The target was a bacterial N-acetylglutamate synthase, or possibly one domain of it: MVHYDGKQFVAKENSENGEVSSATVFQYKQEGRILTGTYSGGEILTGTLIGLVDDQGHLRFRYNHVNVDYEIRGGECYSIPEQLADGRIRLHEKWKWNDDSRSEGTSIVEEILR

The starting antibody Fv, with each chain numbered sequentially: VH: QVQLQESGPGLVKPSETLSLTCTVSGFSDGTNHIHWVRQAPGKGLEWLGVIDDDGIAEYNTPFTSRLTISVDTSKNQFSLKLSSVTAADTAVYYCARQIMGALEHWGQGTLVTVSS VL: EIVLTQSPDFQSVTPKEKVTITCRASQSLSLFFHWYQQKPDQSPKLLIKHISMSVSGIPSRFSGSGSGTDFTLTINSLEAEDAATYYCQQSRDYPWTFGQGTKLEIK

Predicted complex (target, then binder):
Amino acid sequence: MVHYDGKQFVAKENSENGEVSSATVFQYKQEGRILTGTYSGGEILTGTLIGLVDDQGHLRFRYNHVNVDYEIRGGECYSIPEQLADGRIRLHEKWKWNDDSRSEGTSIVEEILR
Amino acid sequence: QVQLQESGPGLVKPSETLSLTCTVSGFSDGTNHIHWVRQAPGKGLEWLGVIDDDGIAEYNTPFTSRLTISVDTSKNQFSLKLSSVTAADTAVYYCARQIMGALEHWGQGTLVTVSS
Amino acid sequence: EIVLTQSPDFQSVTPKEKVTITCRASQSLSLFFHWYQQKPDQSPKLLIKHISMSVSGIPSRFSGSGSGTDFTLTINSLEAEDAATYYCQQSRDYPWTFGQGTKLEIK
């Protein structure tokens, strides 16, 4: 059973039209099926997300953040977990901006172990 | 528990417009991304396009000038129109509902024959 | 456009044997890759999603593996009812694409 509470993630890959980079760190919280999180770093001053976790550990969430140009950007994302050999979780993500472009992209984020 | 059913005429004359409807019932979460896929007799599966909850469609490249996919969300009905048909458009036409990229639910398919 | 190439196109198989079907993608797919089964005169049915994730109602003898551009569907102990055509499919980029299909028949 995949559970995200208290886990941190860092971006490894993102499409060119995205703003999340390898400097962006995500902090996830989970209560039951409810996922919440914050993220910042790189081009992102502060961001939040809220969504749902299904029984296979798949995530569906909406996100929004303020970037370094003080623009508010947001969208939708779903994440499919992969358990790595060392026990870390890698999330494979498809996201879509909510703005007029509605452009889509993909990203990979990986769990940070301490 | 989601069910999809295609309907429309089984015979269409060359140069006319093929018109099909997919009716979706049994929603669990209310989110629909509906795809159209066809299969010529004895051939493989061909993706035609998709429409999302906002009515925004994407089409496979060969069909961009001839294909229109639309939605009536009040009736959960999704429509496909393919104009200027030829014998090459004879196929079984399926609608399918995606969940996170997988086509989890499929209609039974409807054969459309293009013939004089 | 992402091309998916399946191998083999056709395979004659004996019940209870292990069967593998491969699919090679022209670009890396991440987890956005799925397998379908289609029996004669039926709609396709989702077998495996996101490379290796189980689908409710699918027998455990079906499994998927792979990464990047190379993917495999495995049937660990073939049943006679598994005679069908199998398709891989990518959902990473539009247009979505299917492999050309692999037909399994019973010897």

All structures and changes in binding described here were predicted by computer, and none was measured experimentally.

Heavy D54E/light H50F was predicted to be deleterious relative to the starting design. Heavy D54 in CDR-H2 had formed a salt bridge with target R102, and light H50 in CDR-L2 had rested against target I80. The variant could not be placed reliably on the target, and neither edit could be blamed separately.

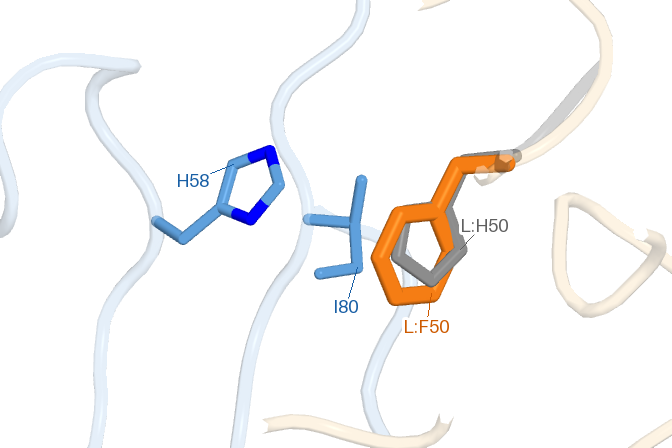
Light H50F near target H58 and I80, with the old side chain in gray, the new one in orange and target residues in blue. In every panel, a dashed line is a polar contact in that particular model; the description keeps to bonds found in a majority of the models.

Light F32Y was predicted to be strongly deleterious. The CDR-L1 phenylalanine had nestled among target Y78, H92, E93 and K94, whereas tyrosine gave no dependable model of the complex. The site may have lacked room or a hydrogen-bond partner for the added hydroxyl.

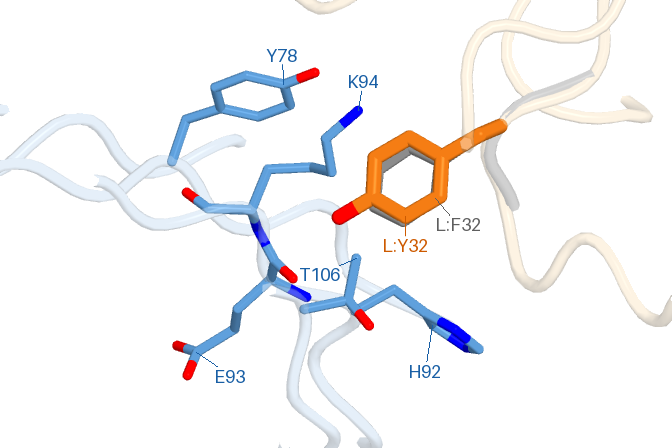
Light F32Y, overlaid on the earlier pose, with target Y78, H92, E93, K94 and T106.

For light M53E, the predicted effect was strongly beneficial. Methionine at this CDR-L2 position had only grazed target H58, while glutamate both lay against the histidine and hydrogen-bonded to it. A carboxylate can accept a hydrogen bond from an imidazole ring, which probably made it the better partner. This variant became the best design so far.

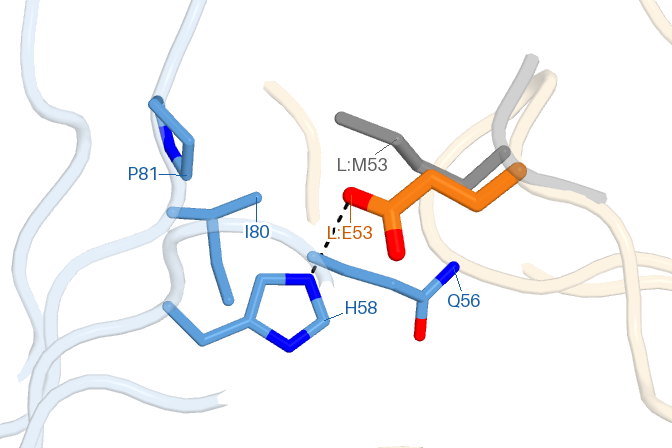
Light M53E with target Q56, H58, I80 and P81.

Heavy H33K, added to that design, was predicted to be beneficial. The CDR-H1 histidine had made marginal contact with target K96, and lysine reached target E104 to form a salt bridge. That pairing apparently outweighed both the nearby positive charge of target K96 and the loss of a salt bridge between heavy D29 and target R60. The edit was carried forward.

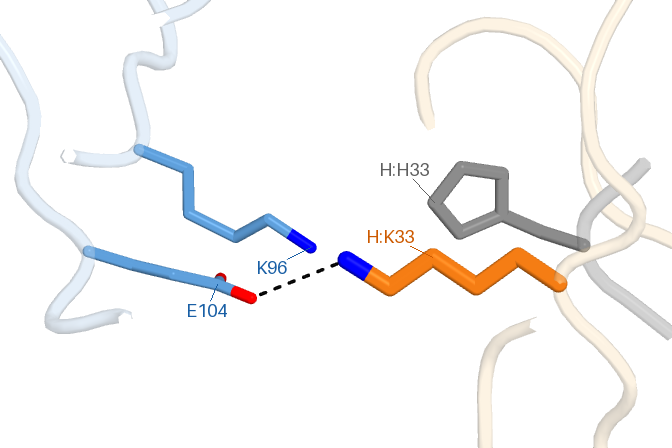
Heavy H33K with target K96 and E104.

The pair light L31V/Y94K was predicted to be beneficial. Valine kept leucine's contacts with target I80 and H92. In CDR-L3, tyrosine had touched and hydrogen-bonded to target E104, and lysine replaced this with a salt bridge. Heavy K33 switched from target E104 to target E76, and heavy D29 regained target R60. On the other hand, heavy D52 came near the like-charged target E76, heavy M100 left target I80, and heavy G101 lost a backbone hydrogen bond to target Y78.

Giving each of the two target glutamates its own lysine plausibly helped, although neither edit was tested alone. Both joined the best design so far.

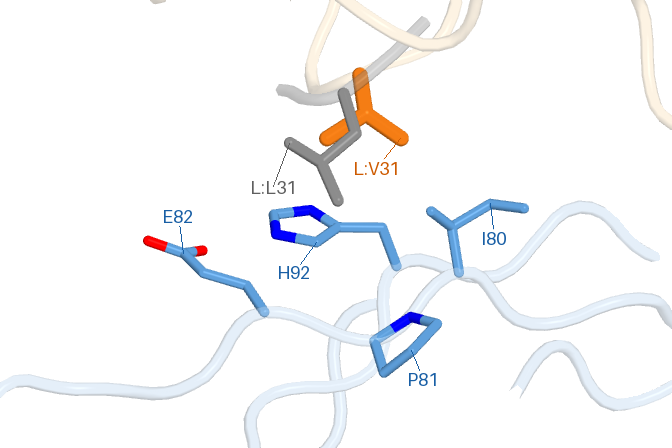
Light L31V with target I80, P81, E82 and H92.

Light S30R/F32Y had a strongly deleterious predicted effect. Serine had hydrogen-bonded to target H92, and the phenylalanine's contacts now included target T106 as well as Y78, H92, E93 and K94. No trustworthy pose emerged. Since light F32Y had already been damaging alone, the arginine's contribution remained unknown.

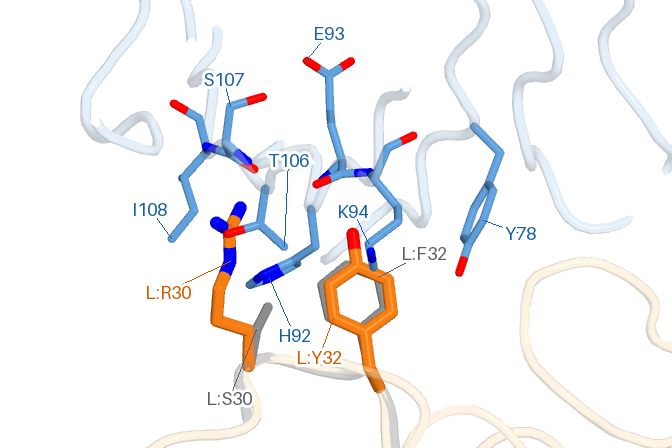
Light S30R/F32Y, overlaid on the earlier pose, with target residues including Y78, H92, K94 and T106.

Light F32Y alone, now made in the best design so far, was again predicted to be strongly deleterious. Tyrosine kept contact with target K94 but lost target Y78, H92, E93 and T106. A new backbone hydrogen bond between light S54 and target Q56 did not compensate. This supported the inference that the hydroxyl kept the ring from seating properly.

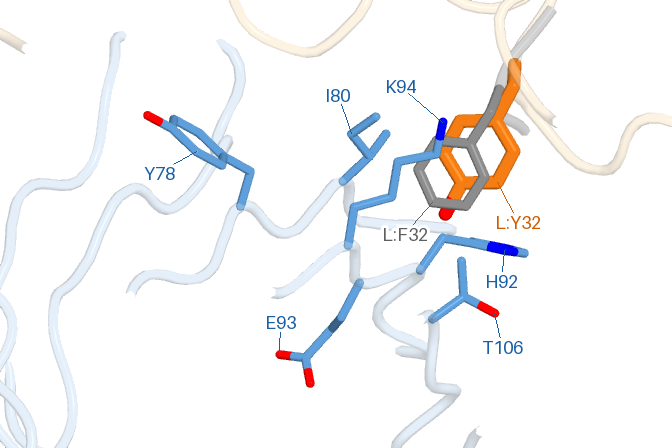
Light F32Y with target Y78, I80, H92, E93, K94 and T106.

Heavy G101V was predicted to be neutral and was not kept. Glycine in CDR-H3 had scarcely reached target Y78, whereas valine leaned on target Y78 and K94. Heavy E58 gained a salt bridge with target K96, and light H50 met target H58. However, heavy M100 lost target R60 and light F32 lost target Y78, so the gains and losses may have cancelled.

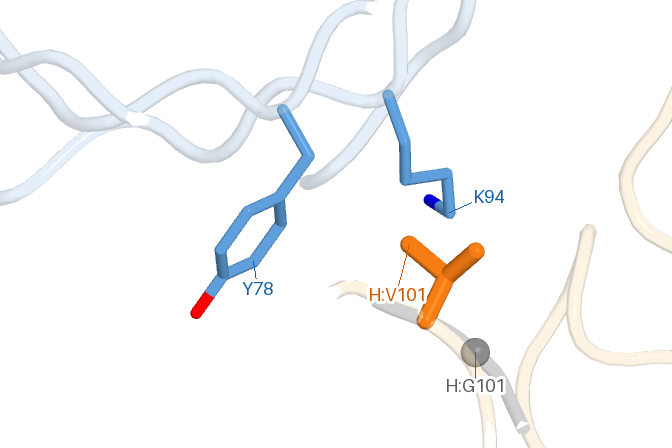
Heavy G101V with target Y78 and K94.

A deleterious effect was predicted for heavy I56N. The CDR-H2 isoleucine had lain against target R102, and asparagine kept that contact while adding a hydrogen bond. Heavy D54, however, lost its salt bridge to the same arginine. This seems to have been a poor trade, even though heavy D52 and D53 no longer sat close to the negative target E76.

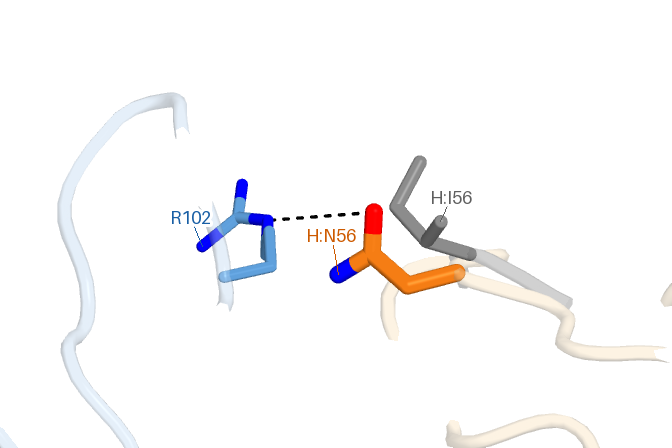
Heavy I56N with target R102.

Light S91G was predicted to be deleterious. The CDR-L3 serine had only brushed target K94, and glycine made a backbone hydrogen bond to it. Elsewhere, the salt bridges from heavy D29 to target R60 and from heavy K33 to target E76 disappeared. Serine may have mattered more for the loop's shape and the antibody's seating than for direct contact.

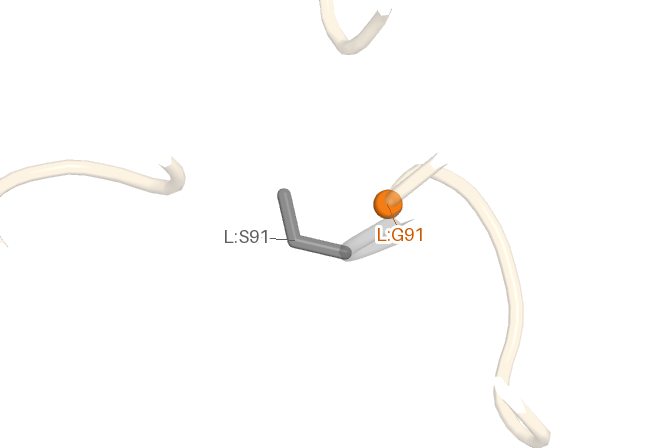
A close-up of light S91G.

Together, heavy D52L/light S91D were predicted to be deleterious. The new aspartate hydrogen-bonded to target Y78 and engaged target K94 through both a salt bridge and a backbone hydrogen bond, far more than serine had done. Leucine removed a like-charge approach to target E76 but gave up the salt bridge to target K96, which it hardly reached. That loss may have dominated, but the two effects could not be separated.

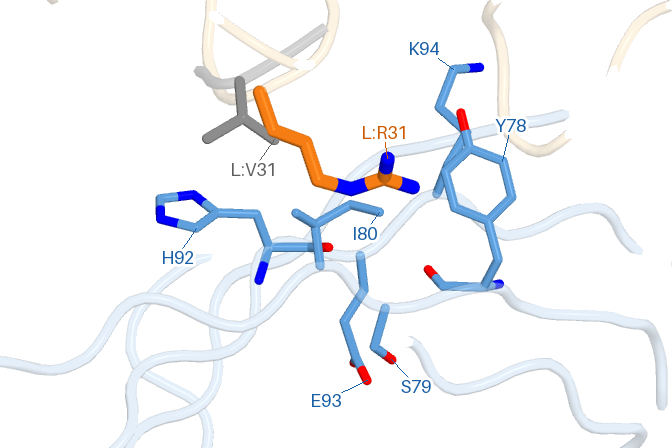
Light V31R, overlaid on the earlier pose, with target residues including Y78, I80, H92 and K94.

For light V31R, which was tried just before that pair, the predicted effect was strongly deleterious. Valine had sat against target I80 and H92, and arginine left no reliable pose. A long, charged side chain probably suited this partly nonpolar patch less well than valine or leucine.

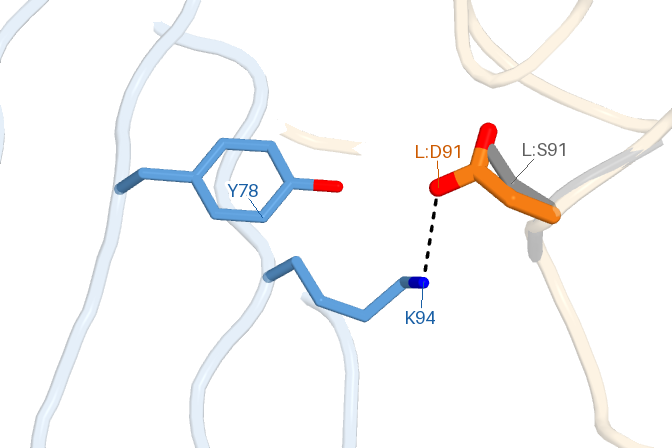
Light S91D with target Y78 and K94.

Light S91M was predicted to be strongly deleterious. A backbone hydrogen bond to target K94 replaced serine's slight contact, and the heavy chain's contacts rearranged. Heavy K33 moved from target E76 to E104, heavy D54 paired with target K96, and heavy Q98 hydrogen-bonded to target Y78. These contacts did not explain so large a decline.

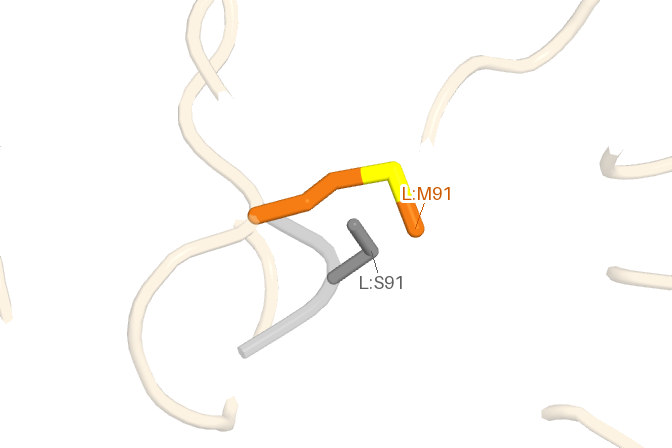
A close-up of light S91M.

With heavy G101K, the predicted effect was strongly deleterious. Glycine had been at the edge of target Y78, and the lysine variant could not be positioned with confidence. Because valine had been tolerated, the likely problem was lysine's length or its positive charge near target K94.

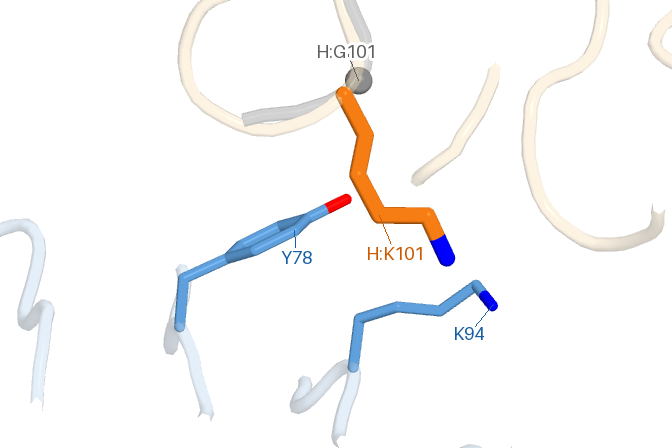
Heavy G101K, overlaid on the earlier pose, with target Y78 and K94.

Light F32E/K49S was predicted to be strongly deleterious. It removed both the ring lying among target Y78, H92, E93, K94 and T106 and the framework lysine that had hydrogen-bonded to target Q56. No credible complex resulted. Putting a charge in the ring's place was a plausible cause, although neither edit was isolated.

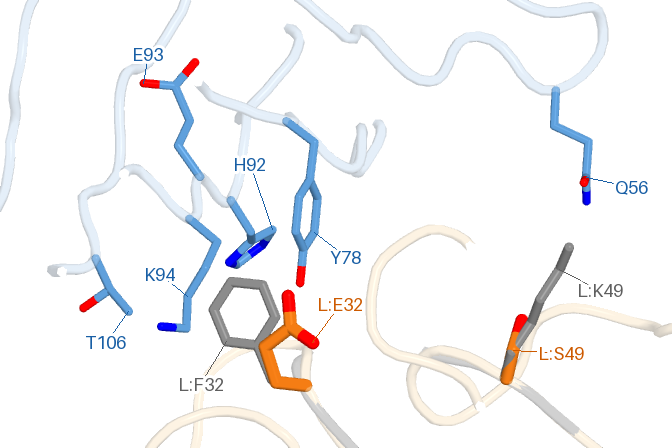
Light F32E/K49S, overlaid on the earlier pose, with target residues including Q56, Y78, H92 and K94.

Heavy M100R had a strongly deleterious predicted effect. The CDR-H3 methionine had stretched across target H58, R60 and Y78, while the arginine variant's placement was uncertain. Arginine would bring a positive charge beside target R60, where a flexible, nonpolar side chain presumably fitted better.

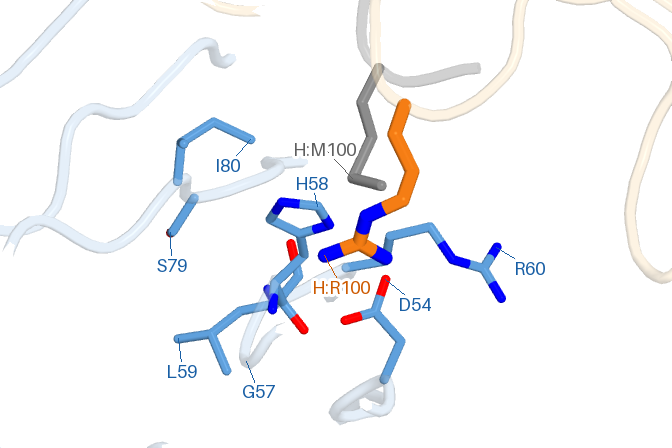
Heavy M100R, overlaid on the earlier pose, with target residues including D54, H58, R60 and I80.

Light V31P/E53T was predicted to be strongly deleterious. Valine had contacted target I80 and H92, and glutamate had hydrogen-bonded to target H58. The variant yielded no dependable pose. Proline may have distorted CDR-L1, threonine may have been too short to reach the histidine, or both.

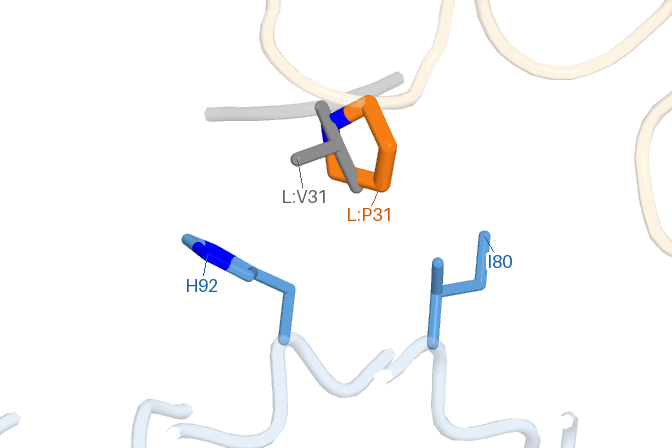
Light V31P with target I80 and H92.

The best design overall carried heavy H33K and light L31V/M53E/Y94K. It had a confidently modelled interface and was predicted to bind far better than the starting design.

Its sequence was: VH: QVQLQESGPGLVKPSETLSLTCTVSGFSDGTNKIHWVRQAPGKGLEWLGVIDDDGIAEYNTPFTSRLTISVDTSKNQFSLKLSSVTAADTAVYYCARQIMGALEHWGQGTLVTVSS VL: EIVLTQSPDFQSVTPKEKVTITCRASQSLSVFFHWYQQKPDQSPKLLIKHISESVSGIPSRFSGSGSGTDFTLTINSLEAEDAATYYCQQSRDKPWTFGQGTKLEIK

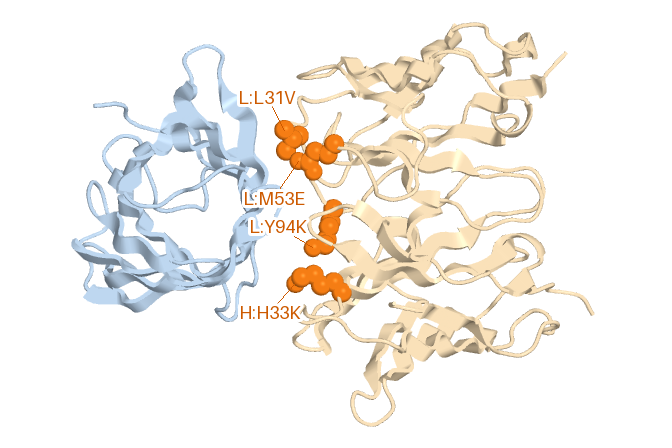
The final complex, with the target in pale blue, the binder in pale orange and the side chains that differ from the start as orange spheres.

The predictions favored a binder with nonpolar side chains against the target's strands: phenylalanine at light 32 among target Y78, H92, E93, K94 and T106, an aliphatic residue at light 31 against target I80 and H92, and methionine at heavy 100 across target H58, R60 and Y78.

Around that core, they favored matched polar partners. The clearest were glutamate at light 53 for target H58 and lysine at heavy 33 for target E76 or E104. Lysine at light 94, facing target E104, was supported only as part of a pair of edits. Aspartates at heavy 29, 52 and 54 paired with target R60, K96 and R102, respectively, and the predictions preferred keeping isoleucine at heavy 56 and serine at light 91.

They disfavored even an added hydroxyl at light 32, as well as long, positive side chains at light 31, heavy 100 and heavy 101. Extra hydrogen bonds near target R102 or K94 brought no predicted gain in variants that also lost existing salt bridges.